# Side-chain replacements in a nanobody designed against YoeB

The target is the putative mRNA interferase YoeB from Mucilaginibacter.

Target sequence: MEVIYRIIFYKEAQKDIEHWQKSGNKQAIKKISDIVEALQRNPYSKSPGDPEKLKYTDGYSRRIDRKNRITYEINDMAKEVIIFSMRGHYDDK

Starting nanobody, numbered sequentially along the chain: QVQLQESGGGLVQAGDSLRLSCTTSGSTSSIKAIGWFRQAPGEEREFGASISSGGSTNYADSVKGRFTISRDNAKNTVYLQMNSLKAEDTAVYYCAASPISPGYDEYLYFYWGQGTQVTVSS

Backbone model:
Amino acid sequence: MEVIYRIIFYKEAQKDIEHWQKSGNKQAIKKISDIVEALQRNPYSKSPGDPEKLKYTDGYSRRIDRKNRITYEINDMAKEVIIFSMRGHYDDK
Amino acid sequence: QVQLQESGGGLVQAGDSLRLSCTTSGSTSSIKAIGWFRQAPGEEREFGASISSGGSTNYADSVKGRFTISRDNAKNTVYLQMNSLKAEDTAVYYCAASPISPGYDEYLYFYWGQGTQVTVSS
């Protein structure tokens, strides 16, 4: 049986989803949808969004567009993916 | 894990009513909206109705006045009451859930049921 991960959107991520919706950026919204679907099926998948392990945290990121990424952590024991944000850049770059 | 299960579909005649149910289970605390979408054969999936955790509702123009969405939080169930059914209402009906209140925007619903068939004969 395929295991599906539950996606938890933290408060900042929820605000970012609302921002994307209000912006009307349909391409970014579709990309977010594709990434979330991939995270539900296999959070360790290699696509979409060029997944990266973050350098200074226990998290990961995937690219929405050239300036924005989704950041998340994986809790394998609970079968959960926690999404923290969906806007902005990383200072450690 | 959030699971959604539709029920209540079937074959009816034009003018009849049906009531669909969408029961949610699993980790439901993250859900802020439930929506009903439908897909007729050979067509793209389209928005029907939505209800937020705060009780706000939205309806597609094609169903406004005939369909009513409601919620029973004690049973973790959202209902779609469909009155005055027409042949063009024939479709597979899906319920979907979102961590925000996205209204008609199907890409912002991240949890989907398997669908229930509604067939309206004339």

All structures and effects on binding are computed estimates, and none has been tested experimentally.

## S27D

Against the target, the S27D candidate is predicted to perform on par with the starting design, which remains the reference. In CDR1, S27 rests against target R6 and hydrogen-bonds to it, whereas aspartate forms a salt bridge. The charge pairing may only repay the lost contacts and the cost of shedding water.

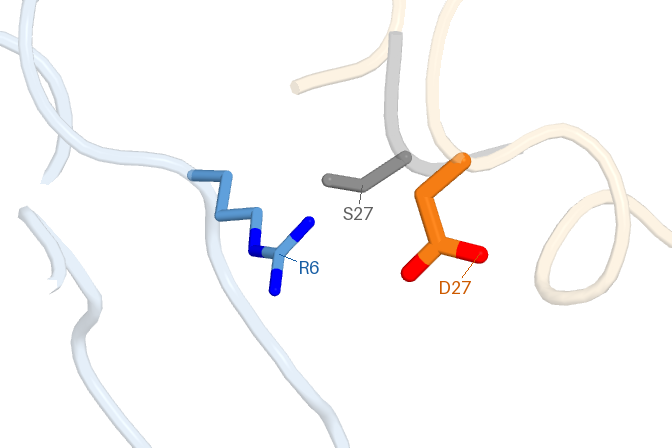
S27D beside target R6, with the old side chain in gray, the new one in orange and target residues in blue. Each close-up shows one of several predicted models, with close polar atoms joined by dashes; the text follows the consensus of the predictions, so the two can differ.

## Y111F

Carrying Y111F, the binder is expected to attach more firmly, and this candidate becomes the reference. Y111, in CDR3, hydrogen-bonds to the backbone of target I7. Phenylalanine lacks the hydroxyl and instead lies against target I7 and F9, suggesting that nonpolar contact suits this strand better.

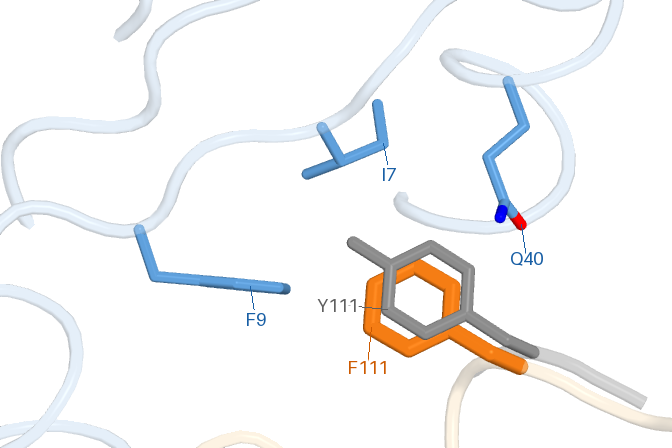
Y111F with target I7, F9 and Q40.

## P99I

The P99I candidate loses much of its predicted affinity and is set aside. P99, in CDR3, sits against target F9, but with isoleucine no reliable bound arrangement emerges. Both residues are nonpolar, so the loss may reflect proline's compact shape or its restraint of the backbone.

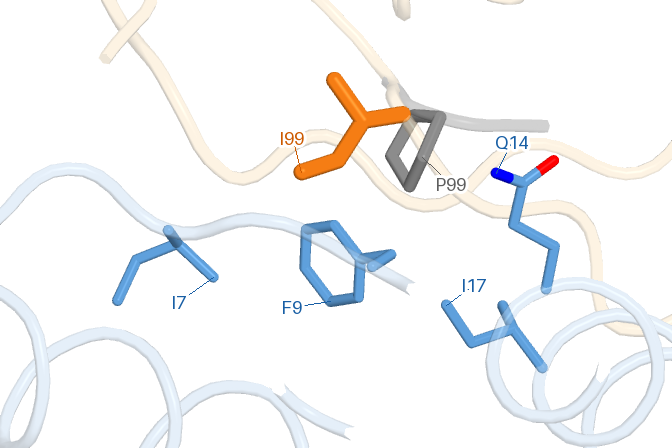
P99I laid onto the earlier design's pose, with target I7, F9, Q14 and I17.

## I100H

I100H probably impairs binding severely and is not retained. In CDR3, I100 lies across Q14, I17 and E18 of a target helix, whereas the histidine candidate cannot be placed with confidence. A flat, polar ring may fit poorly against I17 and the aliphatic stems of its neighbors.

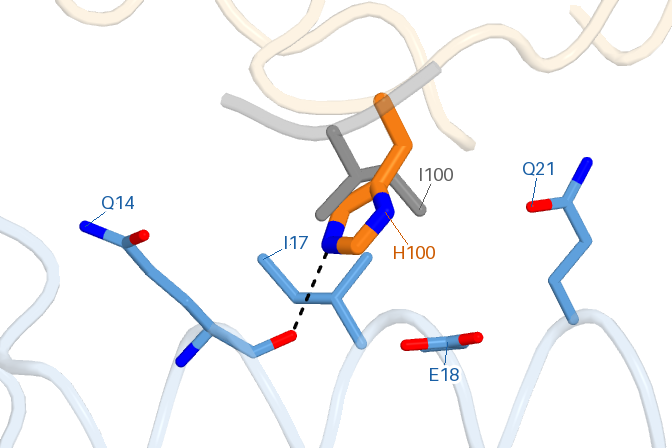
I100H with target Q14, I17, E18 and Q21.

## P99G

Relative to the reference, P99G makes the modeled interaction far weaker and is dropped. Glycine removes the ring that meets target F9 and frees the backbone, leaving the pose uncertain. Since larger and smaller residues both fare poorly, proline's particular geometry appears to matter.

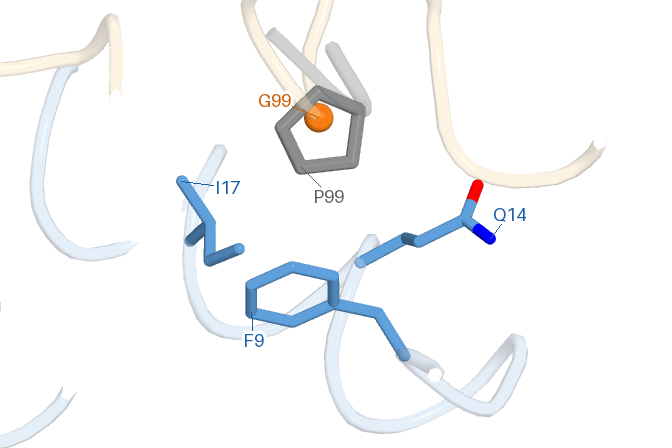
P99G laid onto the earlier design's pose, with target F9, Q14 and I17.

## I100P

As far as predicted binding goes, I100P is strongly detrimental, so isoleucine stays. No dependable complex replaces the one in which I100 covers target Q14, I17 and E18. Proline is nonpolar, but it has less reach and may distort the loop directly after P99.

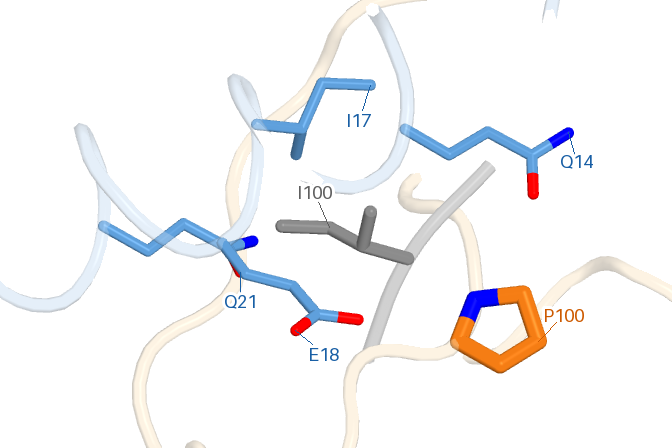
I100P with target Q14, I17, E18 and Q21.

## F110I

The F110I candidate performs far worse than the reference in the predictions and is discarded. F110, in CDR3, fills a hydrophobic patch formed by target F9, I17, I32 and V36. With isoleucine the binder has no well-defined position, plausibly because the smaller side chain cannot span this patch.

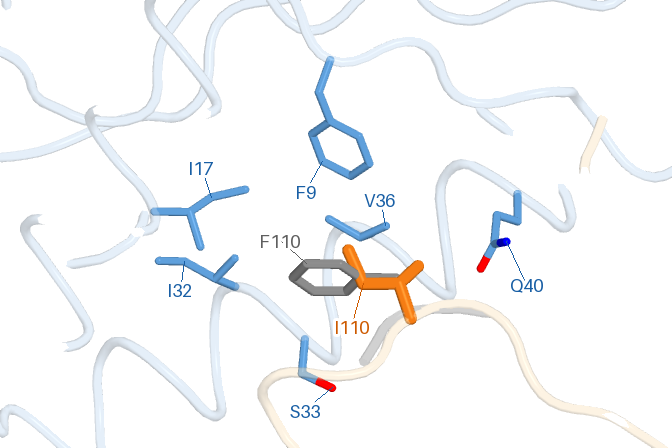
F110I laid onto the earlier design's pose, with target F9, I17, I32, S33, V36 and Q40.

## S30D

With S30D, the binder is predicted to hold the target more firmly, and the replacement joins Y111F in the reference. S30, in CDR1, has no persistent contact with the target, and aspartate only grazes target I7. So slight a contact does not explain the gain.

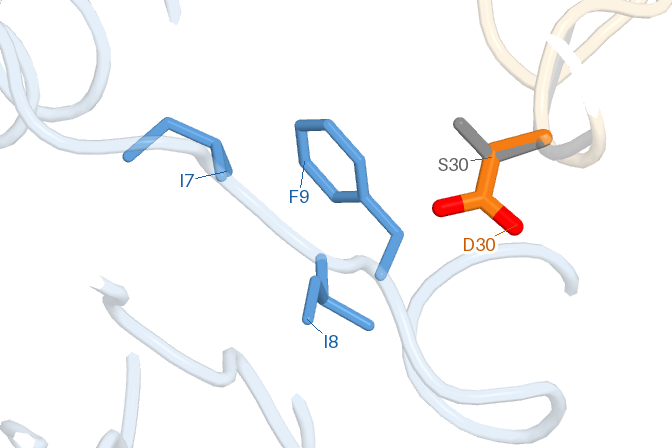
S30D with target I7, I8 and F9.

## F110L

The F110L candidate suffers a large loss of computed affinity and is not kept. F110 contacts target F9, I17, I32 and V36, and its backbone hydrogen-bonds to target Q40. Leucine, like isoleucine, yields no trustworthy pose, which suggests that the patch needs the breadth of an aromatic ring.

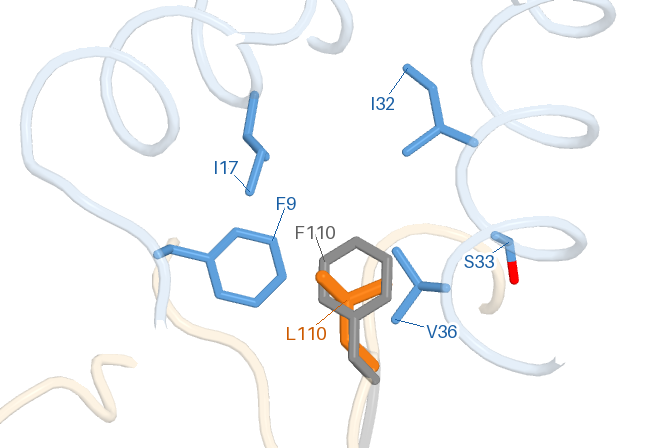
F110L with target F9, I17, I32, S33 and V36.

## S27W and P102N

Together, S27W and P102N probably improve binding, and both enter the reference. W27 gives up serine's hydrogen bond to target R6 and finds no lasting contact. N102, in CDR3, keeps proline's backbone hydrogen bond to target Q21.

The new interactions arise elsewhere: binder D30 hydrogen-bonds to the backbone of target F9, and the backbones of binder D30 and P99 bond to target Q14. The loops may settle differently, but neither replacement can be credited alone.

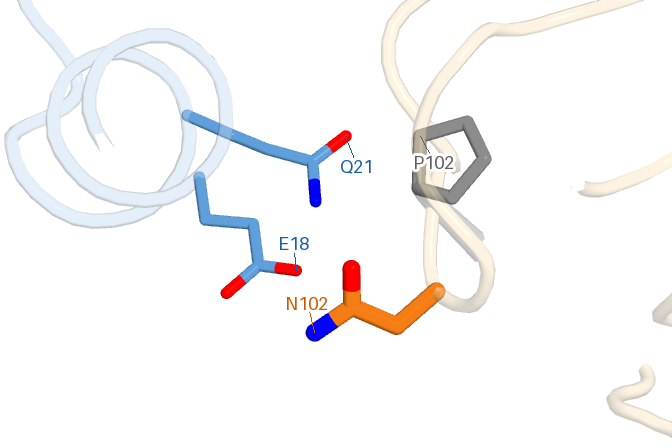
P102N with target E18 and Q21, the old binder laid onto the new pose.

## Y104F and L108S

Combining Y104F and L108S in CDR3 makes the predicted interaction neither stronger nor weaker, and the reference stands. F104 preserves tyrosine's contact and backbone hydrogen bond with target Q21. S108 trades leucine's packing against target I17, Q21 and I29 for a hydrogen bond to Q21. Meanwhile, binder D105, Y107 and F110 gain contact with target Q21, K26 and S33, respectively, which may offset the lost packing.

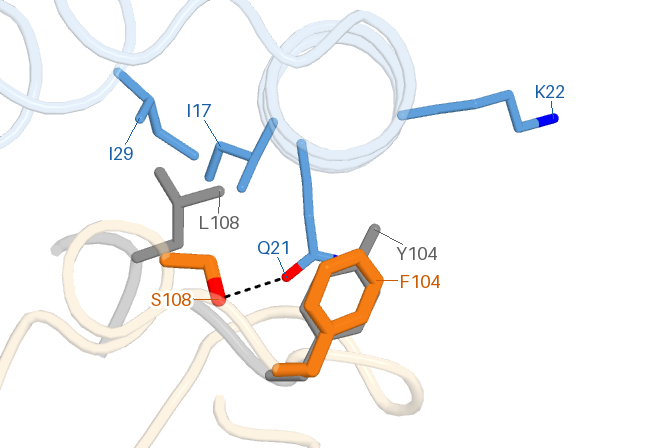
L108S and Y104F with target I17, Q21, K22 and I29.

## P99I and D105K

For modeled binding, pairing P99I with D105K is highly detrimental, and neither is carried forward. In the reference, P99 meets target F9, I17 and Q14, while D105 in CDR3 forms a salt bridge with target K26 and a backbone hydrogen bond to target Q21. The candidate has no reliable pose. Lysine could repel K26, but P99I alone already causes a large predicted loss, so the cost of D105K is unknown.

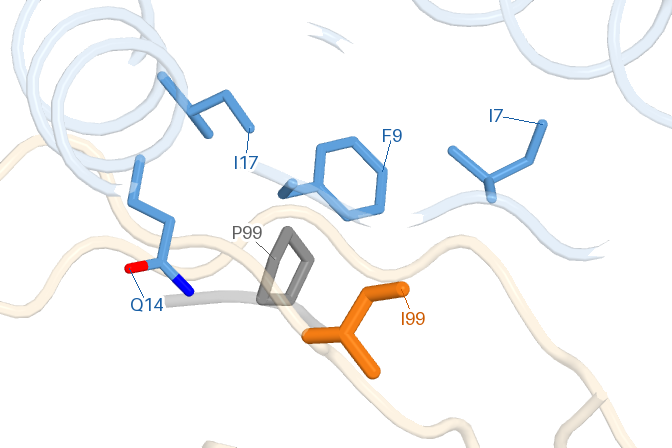
P99I laid onto the earlier design's pose, with target I7, F9, Q14 and I17.

## Y107R

The Y107R candidate is computed to perform far worse than the reference and is left behind. Y107, in CDR3, leans on target K30 and S33. Arginine keeps these contacts and adds target I29, but binder Q1 loses its hydrogen bond to the backbone of target I7, and binder F110 loses contact with target I32. A positive charge near target K26 and K30 may unsettle the wider interface.

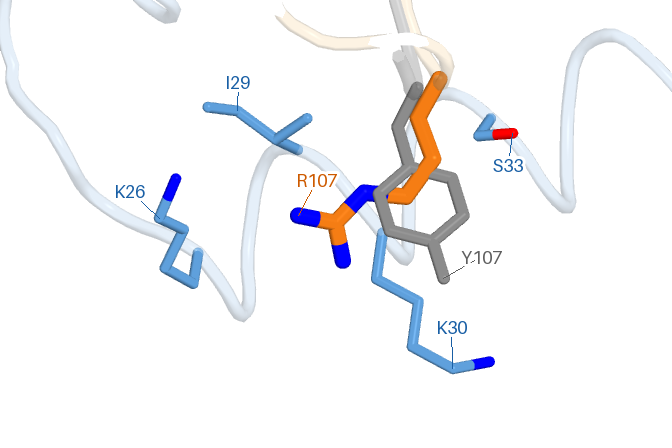
Y107R with target K26, I29, K30 and S33.

## I100S and Y104T

Carrying I100S and Y104T, the binder is expected to attach much less firmly, so the reference is unchanged. S100 merely brushes target I17, E18 and Q21, and T104 loses tyrosine's hold on Q21. The backbones of binder S29 and S101 gain hydrogen bonds to target Q14 and E18, respectively, but binder D30 and P99 lose theirs to Q14, as does Q1 to target I7. Both smaller side chains probably cover the helix poorly, though their effects cannot be separated.

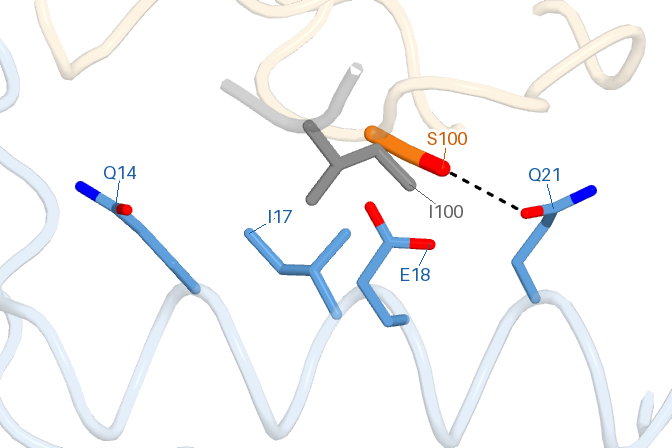
I100S with target Q14, I17, E18 and Q21.

## Y104E

The Y104E candidate shows a steep fall in predicted affinity and is not adopted. Y104 lies against target Q21 and bonds to it through the backbone, whereas glutamate leaves the complex ill-defined. Since phenylalanine preserves these contacts and threonine does not, each in a paired replacement, an aromatic ring seems to be what holds this part of the loop in place.

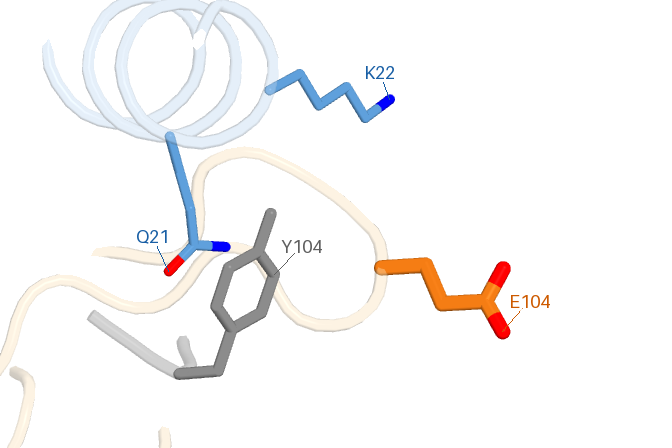
Y104E laid onto the earlier design's pose, with target Q21 and K22.

## N102S

N102S probably makes no appreciable difference to binding, and the reference keeps asparagine. Serine retains the backbone hydrogen bond to target Q21, and binder D30 gains contact with target I8. Proline, asparagine and serine all support the Q21 bond, consistent with an interaction that depends little on the side chain.

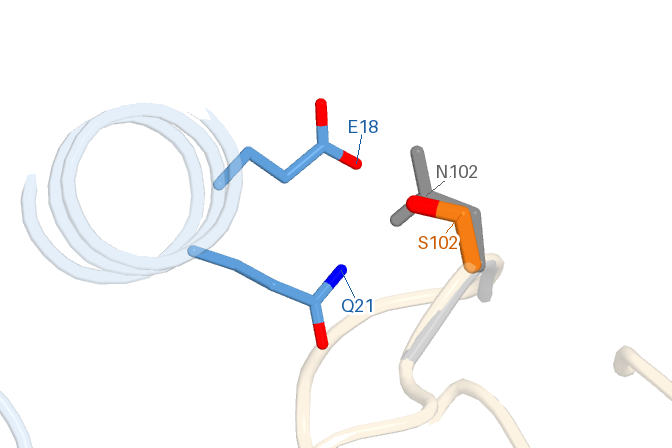
N102S with target E18 and Q21.

## The design carrying S27W, S30D, P102N and Y111F

The best design overall combines these replacements. It has a confidently modeled interface and is predicted to bind far better than the starting nanobody.

Final sequence: QVQLQESGGGLVQAGDSLRLSCTTSGWTSDIKAIGWFRQAPGEEREFGASISSGGSTNYADSVKGRFTISRDNAKNTVYLQMNSLKAEDTAVYYCAASPISNGYDEYLYFFWGQGTQVTVSS

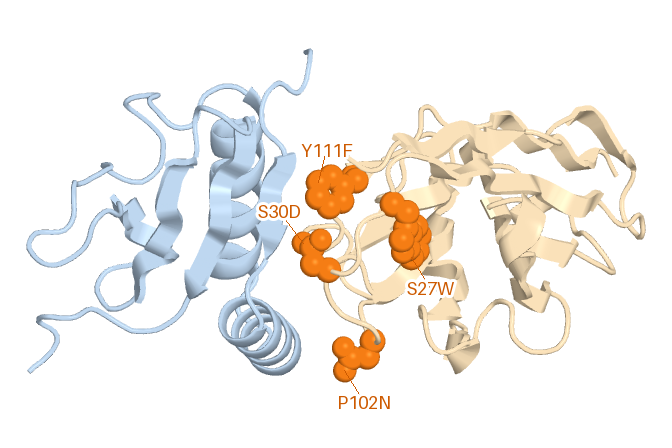
The final complex, with the target in pale blue, the binder in pale orange and side chains that differ from the start as orange spheres.

The predictions favor a binder whose CDR3 closely fits the target's strand around F9 and the adjoining helices. They call for proline at binder position 99 against target F9 and I17, isoleucine at 100 across target Q14, I17 and E18, and phenylalanine at 110 over target F9, I32 and V36. Aromatic rings are also favored at 104 against target Q21, at 107 beside target K30 and S33, and at 111, where phenylalanine is preferred to tyrosine next to target F9.

Around this core, the models favor aspartate at binder position 30, which in the final design bonds to the backbone of target F9. Binder D105 pairs with target K26, although its contribution is not isolated. Positions 27 and 102 appear more tolerant, as does 108 when changed alongside Y104F. The changes to avoid, on these predictions, are replacing P99 or I100, reducing F110 to an aliphatic side chain, placing an acid at 104, and bringing a positive charge to 107 near the target's lysines.